The surface that this nanobody covered on its target, a CYTH domain-containing protein from the Patescibacteria group, combined helices, strands and loops. Arginines and glutamates lay around hydrophobic leucine and phenylalanine side chains, next to a glycine-containing loop.

Target sequence: MKLHFKGQYQSNPRMLMRRCSYAEIRTREVSYARRLGGLEYPRFHAYVELTDDGFTVNLHLDQKRPSYGTHTAHSGEYEGELVESEGRRIKTVIEGMRLKK

Starting nanobody: QVQLQESGGGLVQAGGSLRLSCAASGRINSDAIMAWFRQTPGKEREFVAAIFWSSGGTLYADSVKGRLTISRGNAKNTVSLQMNVLKPDDTAVYYCAASQDEGGTLKTYWGQGTQVTVSS

Structure prediction before any mutation:
């Protein structure tokens, strides 16, 4: 599920994601996670990409750690009710931090 | 500020059924995710099932799909875990958990747990 945020916000995308209760993950790419129950998995996982007029949040759900030798991709194959509900929550939080002109 | 209390655990024969309940007191936000986890001695807690409080969307661990069902309970602020076709490997302490955003911080609350024992 991809969320698009256009315009100006009170903070940079990293801080906006923290305000959504997402923690930064230190991997080869910067990403963000929200754990469902305090364990590493299952978790919501998000990639943030800057655009010309804002940024995007690409949200998905990871149920378990990828196997090392399988190269299993956790693409957006399951855009289920959980991901859509979390996406609405994220949108509400971030839009609440929009700068007014 | 949320307190969780599990109930419904016990001893059951393999192939049997059991219904767990979790009652929440305190404020449950619309963004809340209610979940069941389980733990056997000497192992880490593992995820069983989750339900989104407002939408009713659900998620299951692969090991329990088709056998266990999470739903909102009949009483206010309750969730249930219907457990069917129980196996000895389902023996564990089952924990209710609630997760919600409180002022920009994710808060997780745990119940005390209820023992489920499946005899062969």
């Amino acid at each position: 599920m991809k969320l698009h945020f256009k315009g100006q916000y009170q903070s940079n995308p990293r801080m906006l994601m923290r305000r959504c209760s997402y923690a930064e993950i230190r991997t080869r790419e910067v990403s963000y996670a929200r754990r469902l129950g305090g364990l590493e998995y299952p978790r919501f996982h998000a990639y943030v990409e800057l655009t010309d007029d804002g940024f995007t949040v690409n949200l998905h759900l990871d149920q378990k750690r990828p196997s090392y030798g399988t190269h299993t991709a956790h693409s957006g194959e399951y855009e289920g009710e959980l991901v859509e509900s979390e996406g609405r929550r994220i949108k509400t939080v971030i839009e609440g931090m929009r700068l007014k002109k | 500020q949320v307190q969780l209390q599990e109930s419904g655990g016990g001893l059951v024969q393999a192939g049997g059924s059991l219904r767990l309940s979790c009652a929440a007191s305190g404020r449950i936000n619309s963004d809340a995710i209610m979940a069941w986890f389980r733990q056997t001695p000497g192992k880490e807690r593992e995820f069983v099932a989750a339900i989104f409080w407002s939408s009713g969307g659900t998620l299951y661990a692969d090991s329990v799909k088709g056998r266990l069902t999470i739903s909102r309970g009949n009483a206010k602020n309750t969730v249930s875990l219907q457990m069917n076709v129980l196996k000895p490997d389902d023996t564990a302490v089952y924990y209710c958990a609630a997760s919600q955003d409180e002022g920009g911080t994710l808060k997780t609350y745990w119940g005390q747990g209820t023992q489920v024992t499946v005899s062969s």

All structures and binding effects described here were computed, and it would take experiments to confirm them. Residues are numbered sequentially along each chain, not by an antibody scheme.

In the starting model, the binder's CDR1 met target Arg34, Leu36 and Arg89, while CDR2 lay against Pro42, Phe44, Leu61, Gln63 and Leu82. CDR3 reached Ser21 and Arg34, and the framework residues Phe37 and Phe47 rested on the target's Gly37, Leu39 and Pro42. Each step made one mutation in the current lead, the best design up to that point, and was judged against it.

The first step changed glycine 104 to threonine in CDR3, and the calculation disfavored it. Gly104 had only brushed target Arg18, Arg19 and Ser21, and with threonine the binder could not be placed reliably. A side chain that branches close to the backbone may have fitted this part of the loop poorly.

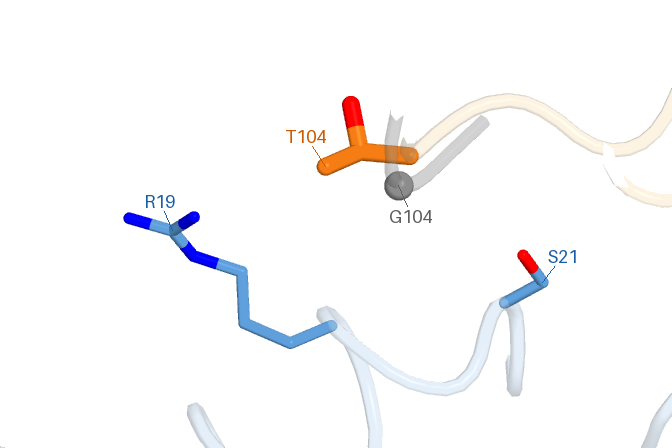
Glycine 104 to threonine near target Arg19 and Ser21, with the old side chain in gray, the new one in orange and target residues in blue. The close-ups each come from a single predicted structure, whose polar contacts are dashed; the text counts only contacts that most of the models share.

In CDR1, mutating aspartate 31 to threonine was predicted to be neutral. Asp31 had formed a salt bridge with target Arg34 and leaned on Arg89, whereas Thr31 made a backbone hydrogen bond to Arg34. The salt bridge therefore seemed dispensable, as exposed ion pairs often are. The lead kept its aspartate.

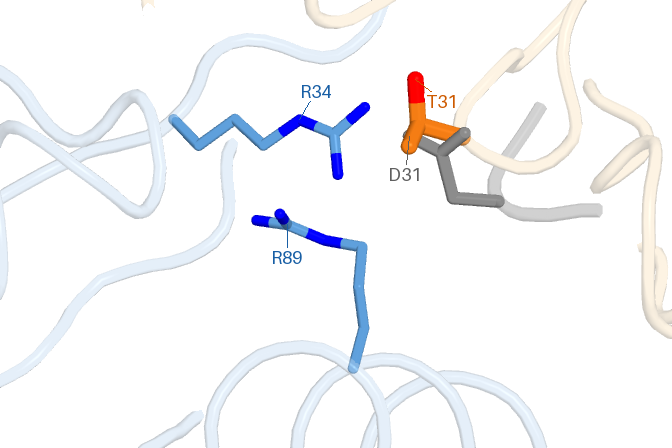
Aspartate 31 to threonine, with target Arg34 and Arg89.

Changing aspartate 31 to glutamate came out behind in the prediction. Glutamate kept the negative charge that had paired with target Arg34 and added one methylene, yet no dependable binding mode emerged. Charge alone was apparently not enough beside these arginines.

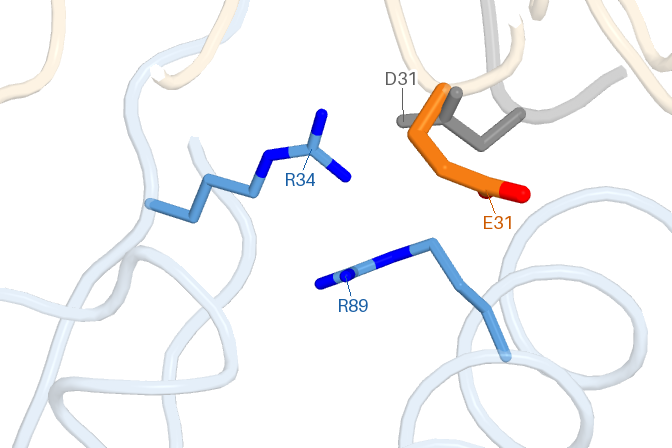
Aspartate 31 to glutamate, with target Arg34 and Arg89.

Mutating aspartate 31 to tyrosine gave a predicted gain and became the current lead. Tyr31 gave up the salt bridge but still lay against target Arg89, and an aromatic ring is a good partner for arginine's long, flat-ended side chain.

The rest of the interface shifted too. Binder Ile33 reached target Phe44, Phe52 traded Phe44 for Arg89, and Thr58 gained a backbone hydrogen bond to Glu81, while Leu59 left Pro42. The benefit may have come from this reseating as much as from the ring itself.

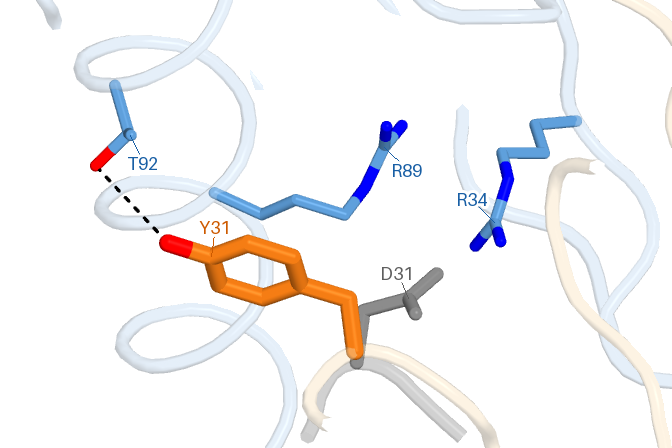
Aspartate 31 to tyrosine, with target Arg34, Arg89 and Thr92.

Taking tyrosine 31 to isoleucine was strongly disfavored. The ring that had rested on target Arg89 was gone, and the complex could no longer be modelled with confidence. Hydrophobicity by itself did not seem to replace a broad aromatic face.

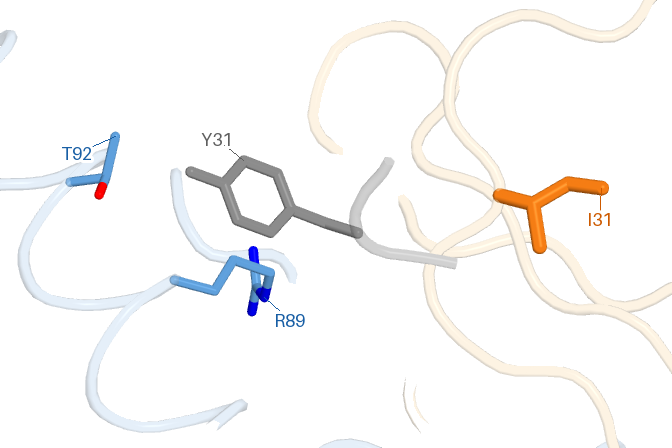
Tyrosine 31 to isoleucine, overlaid on the earlier design's pose, with target Arg89 and Thr92.

The next step, aspartate 101 to proline in CDR3, was predicted to be harmful. Asp101 had hydrogen-bonded to target Ser21, which proline could only touch. Binder Ile33 and Phe52 moved onto target Leu36, and Tyr31 gained a backbone hydrogen bond to Arg34, but Ile33 lost Phe44 and Phe52 lost Ser85 and Arg89. The new contacts apparently did not repay the missing polar anchor and the looser hold on the helix.

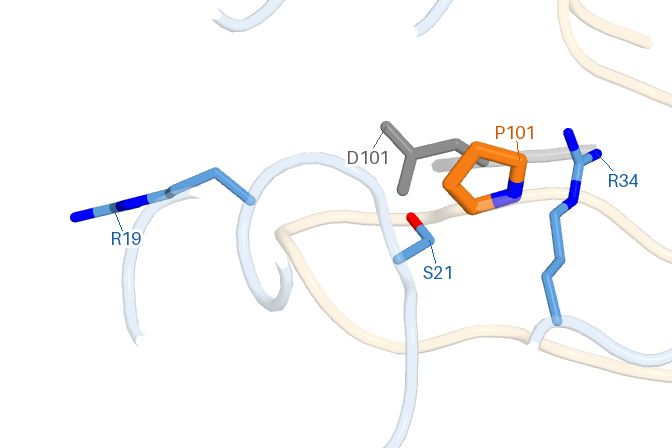
Aspartate 101 to proline, with target Arg19, Ser21 and Arg34.

Mutating aspartate 101 to glycine brought a large predicted loss, and the binder's placement became uncertain. Like proline, glycine had no side-chain group to accept a hydrogen bond from target Ser21, and it may also have made CDR3 more flexible.

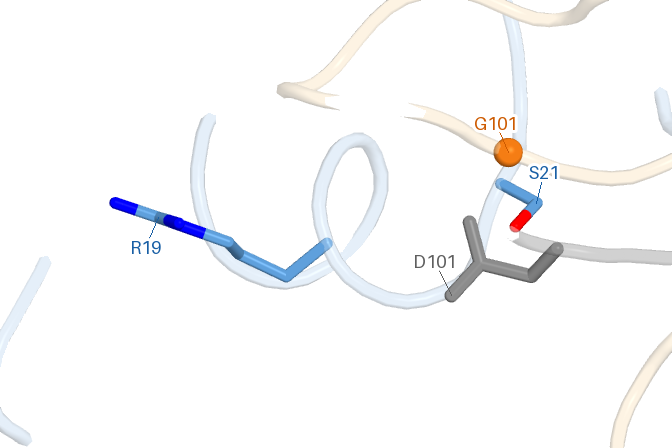
Aspartate 101 to glycine, with target Arg19 and Ser21.

In CDR2, phenylalanine 52 to tryptophan came out far behind in the prediction. Phe52 had nestled against Leu82, Ser85, Glu86 and Arg89 along a target helix. The tryptophan variant yielded no trustworthy complex, which suggested that the larger indole did not fit this space.

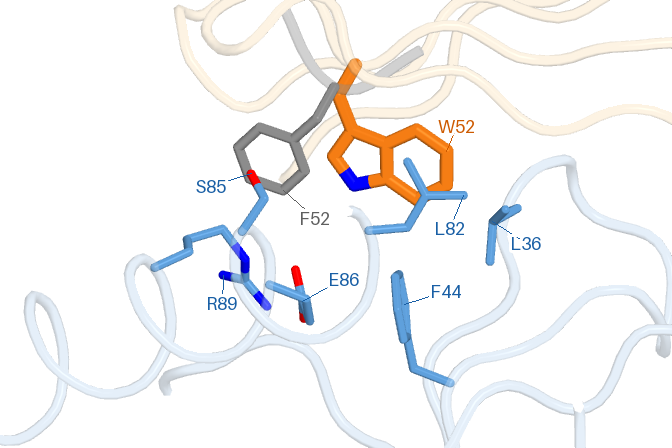
Phenylalanine 52 to tryptophan, with target Leu36, Phe44, Leu82, Ser85, Glu86 and Arg89.

The calculation also weighed heavily against leucine 106 to tyrosine. This CDR3 leucine had lain along the target strand at Arg34 and Arg35, and with tyrosine no reliable arrangement was found. Nearby arginines thus did not guarantee a place for an aromatic ring, which here may have been too long or too rigid.

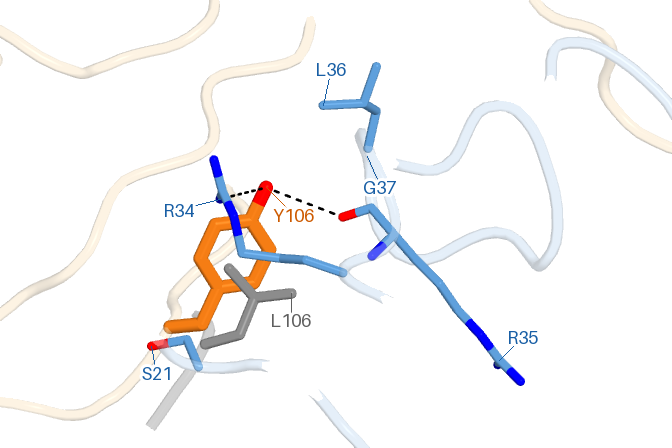
Leucine 106 to tyrosine, with target Ser21 and the stretch from Arg34 to Gly37.

Changing leucine 59 to phenylalanine was predicted to be highly deleterious. Leu59, in CDR2, had sat among target Leu61, Gln63 and Leu82. Phenylalanine was hydrophobic as well, but its variant could not be docked convincingly, perhaps because the flat ring crowded these neighbors.

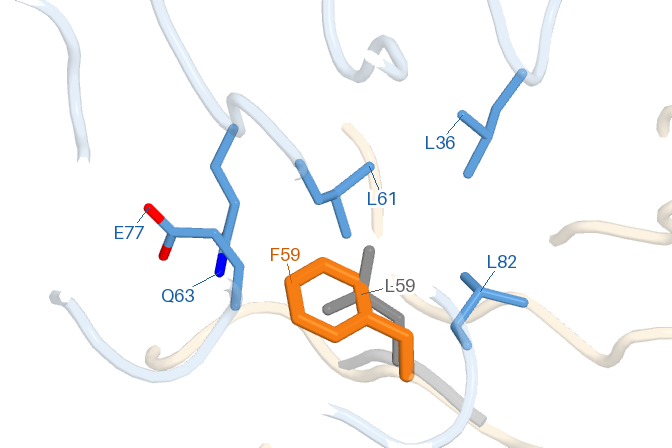
Leucine 59 to phenylalanine, with target Leu61, Gln63 and Leu82 among the surrounding residues.

A large predicted loss followed the mutation of serine 55 to asparagine. The hydroxyl of this CDR2 serine had been well suited to its hydrogen bond with target Ser85. Asparagine can form such bonds too, but the modelled binding mode became doubtful, so the longer amide may not have suited so close an approach to the helix.

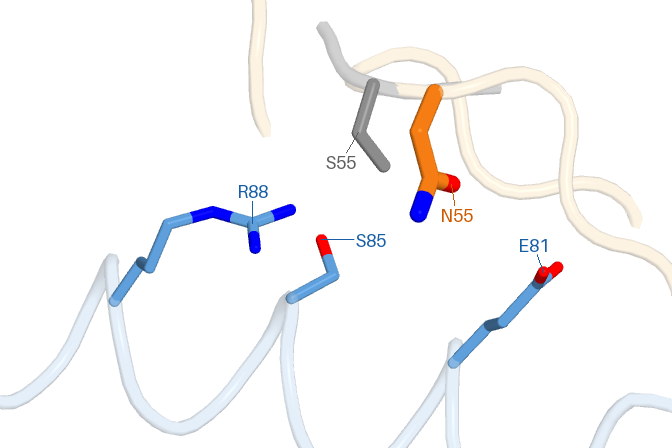
Serine 55 to asparagine, with target Glu81, Ser85 and Arg88.

Mutating leucine 59 to isoleucine was strongly disfavored by the calculation. The side chain kept its size and only moved its branch point, yet the fit against target Leu61, Gln63 and Leu82 gave way to an unreliable model. Together with the phenylalanine result, this suggested that the site depended on leucine's particular shape.

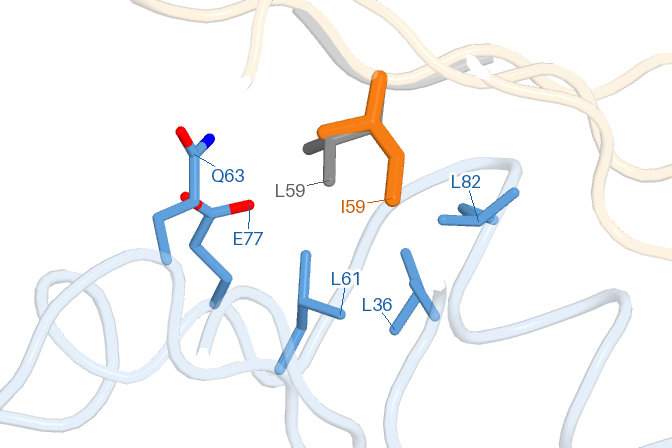
Leucine 59 to isoleucine, overlaid on the earlier design's pose, with target Leu61, Gln63 and Leu82 among the surrounding residues.

Trimming threonine 108 to alanine in CDR3 was predicted to be very harmful. Thr108 had pressed against target Gly37 and Gly38, which alanine only grazed. Farther away, binder Thr58 lost its hydrogen bonding to target Glu81 and Phe52 lost Arg89, although Leu59 picked up Glu79. Threonine's bulk on the glycine loop may have helped hold the whole binder in position.

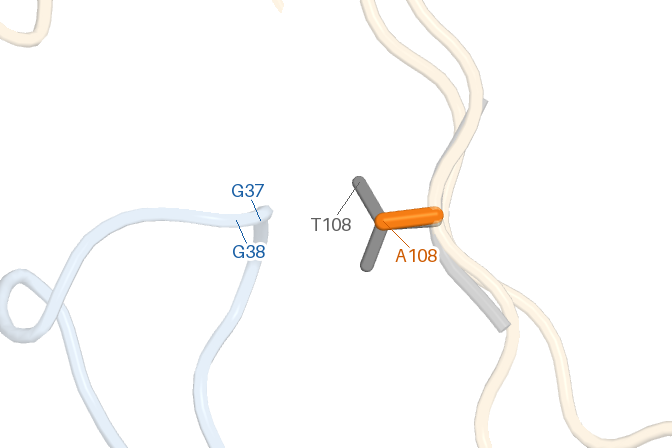
Threonine 108 to alanine, with target Gly37 and Gly38.

In CDR1, isoleucine 33 to arginine fell far behind in the prediction. Ile33 had made a hydrophobic contact with target Phe44, and the arginine variant had no well-defined position on the target. A long cationic side chain was probably a poor match for a nonpolar spot close to target Arg34 and Arg35.

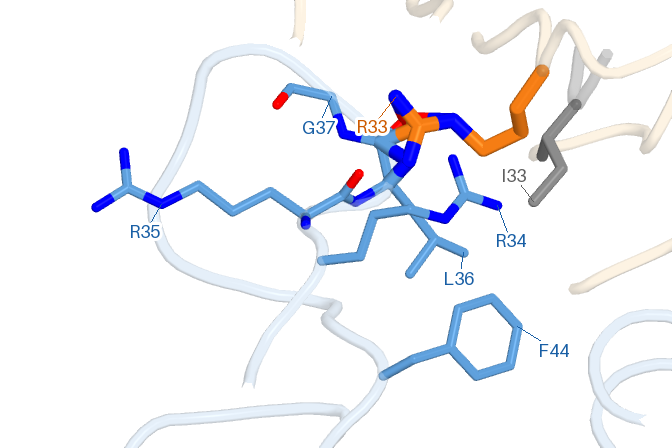
Isoleucine 33 to arginine, with target Phe44 and the stretch from Arg34 to Gly37.

Changing serine 99 to aspartate was predicted to be beneficial, and it was carried forward alongside Tyr31. Ser99, in CDR3, had scarcely reached target Arg35 and Leu36. Asp99 lay against Leu36 and hydrogen-bonded to the backbone of Gly37, which glycine's lack of a side chain leaves accessible. Binder Ile33 also gained Leu36 and framework Trp110 gained Gly37, while Thr108 let go of Gly38. The slightly longer side chain seemed to turn a near miss into an anchor.

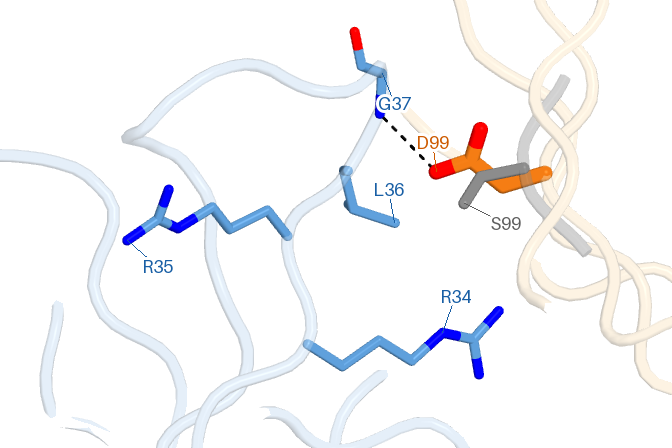
Serine 99 to aspartate, with target Arg34, Arg35, Leu36 and Gly37.

Mutating glycine 104 to tyrosine came out ahead in the prediction and joined the current lead. In this background Gly104 had only skimmed target Ser21, whereas Tyr104 rested on Arg19. Binder Asp101 also gained a salt bridge with Arg34. Tyrosine's reach and flat face could explain why it did better than threonine, although threonine had been tried before the mutations at positions 31 and 99.

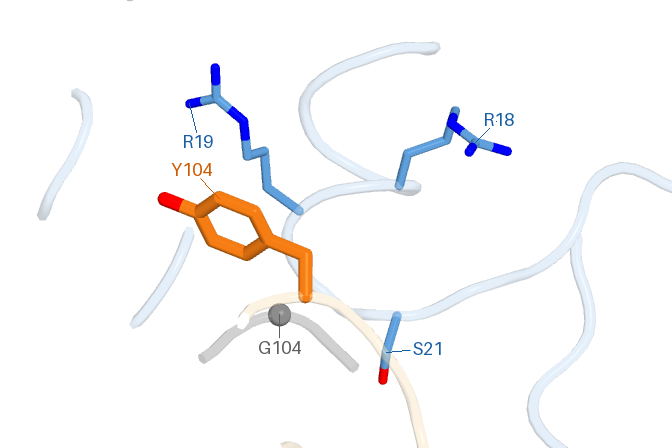
Glycine 104 to tyrosine, with target Arg18, Arg19 and Ser21.

Replacing aspartate 101 with isoleucine, in turn, gave a large predicted loss. By then Asp101 was hydrogen-bonded to target Ser21 and salt-bridged to Arg34 and Arg89. Ile101 merely touched Ser21 and Arg34, and a new backbone hydrogen bond from binder Tyr104 to Ser21 did not compensate. As with proline and glycine, the missing carboxylate was the likely cause.

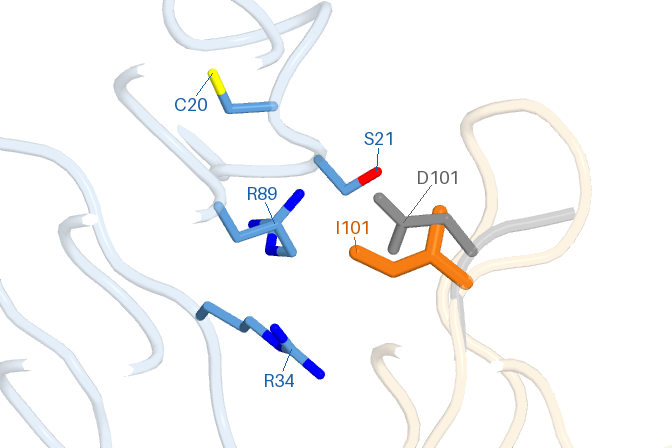
Aspartate 101 to isoleucine, with target Cys20, Ser21, Arg34 and Arg89.

The best design overall carried three mutations: aspartate 31 to tyrosine, serine 99 to aspartate and glycine 104 to tyrosine. It came out far ahead of the starting nanobody in the prediction, with a confidently modelled interface.

Final nanobody: QVQLQESGGGLVQAGGSLRLSCAASGRINSYAIMAWFRQTPGKEREFVAAIFWSSGGTLYADSVKGRLTISRGNAKNTVSLQMNVLKPDDTAVYYCAADQDEGYTLKTYWGQGTQVTVSS

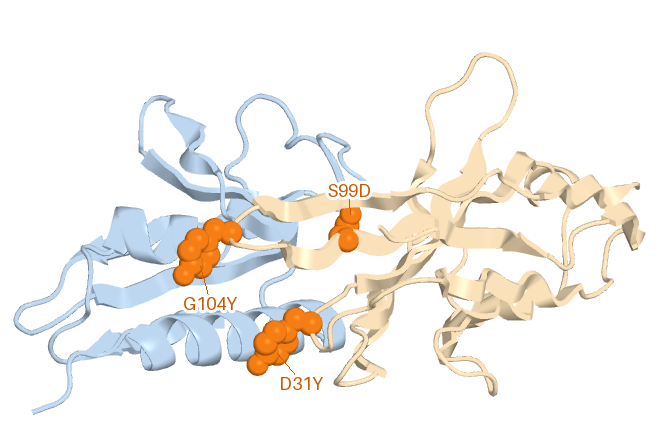
The whole final complex, with the target in pale blue, the binder in pale orange and the side chains that differ from the start as orange spheres.

For this target, the predictions favored tyrosines at binder positions 31 and 104, the first lying on target Arg89 and Thr92 and the second on Arg19. They favored aspartate where it had specific partners: at 99 for the Gly37 backbone, and at 101 for Ser21, Arg34 and Arg89.

Between these anchors, they favored keeping a closely fitted hydrophobic set, with binder Ile33 on target Leu36, Phe44 and Leu82, Phe52 on the helix from Leu82 to Arg89, Leu59 among Leu61, Gln63 and Leu82, and Leu106 on Arg34. Small hydroxyl side chains suited binder positions 55 and 108, facing Ser85 and Gly37. Thr58 and the framework residues Phe37, Phe47, Tyr60 and Trp110 completed the modelled interface but were never varied.

The calculations disfavored larger side chains at binder positions 52, 55, 59 and 106, and even a reshaped one at 59. They also argued against arginine at 33, alanine at 108, threonine at 104, glutamate or isoleucine at 31, and removing the carboxylate at 101. The predicted gains came where the original side chain barely reached the target or made a salt bridge that could be spared.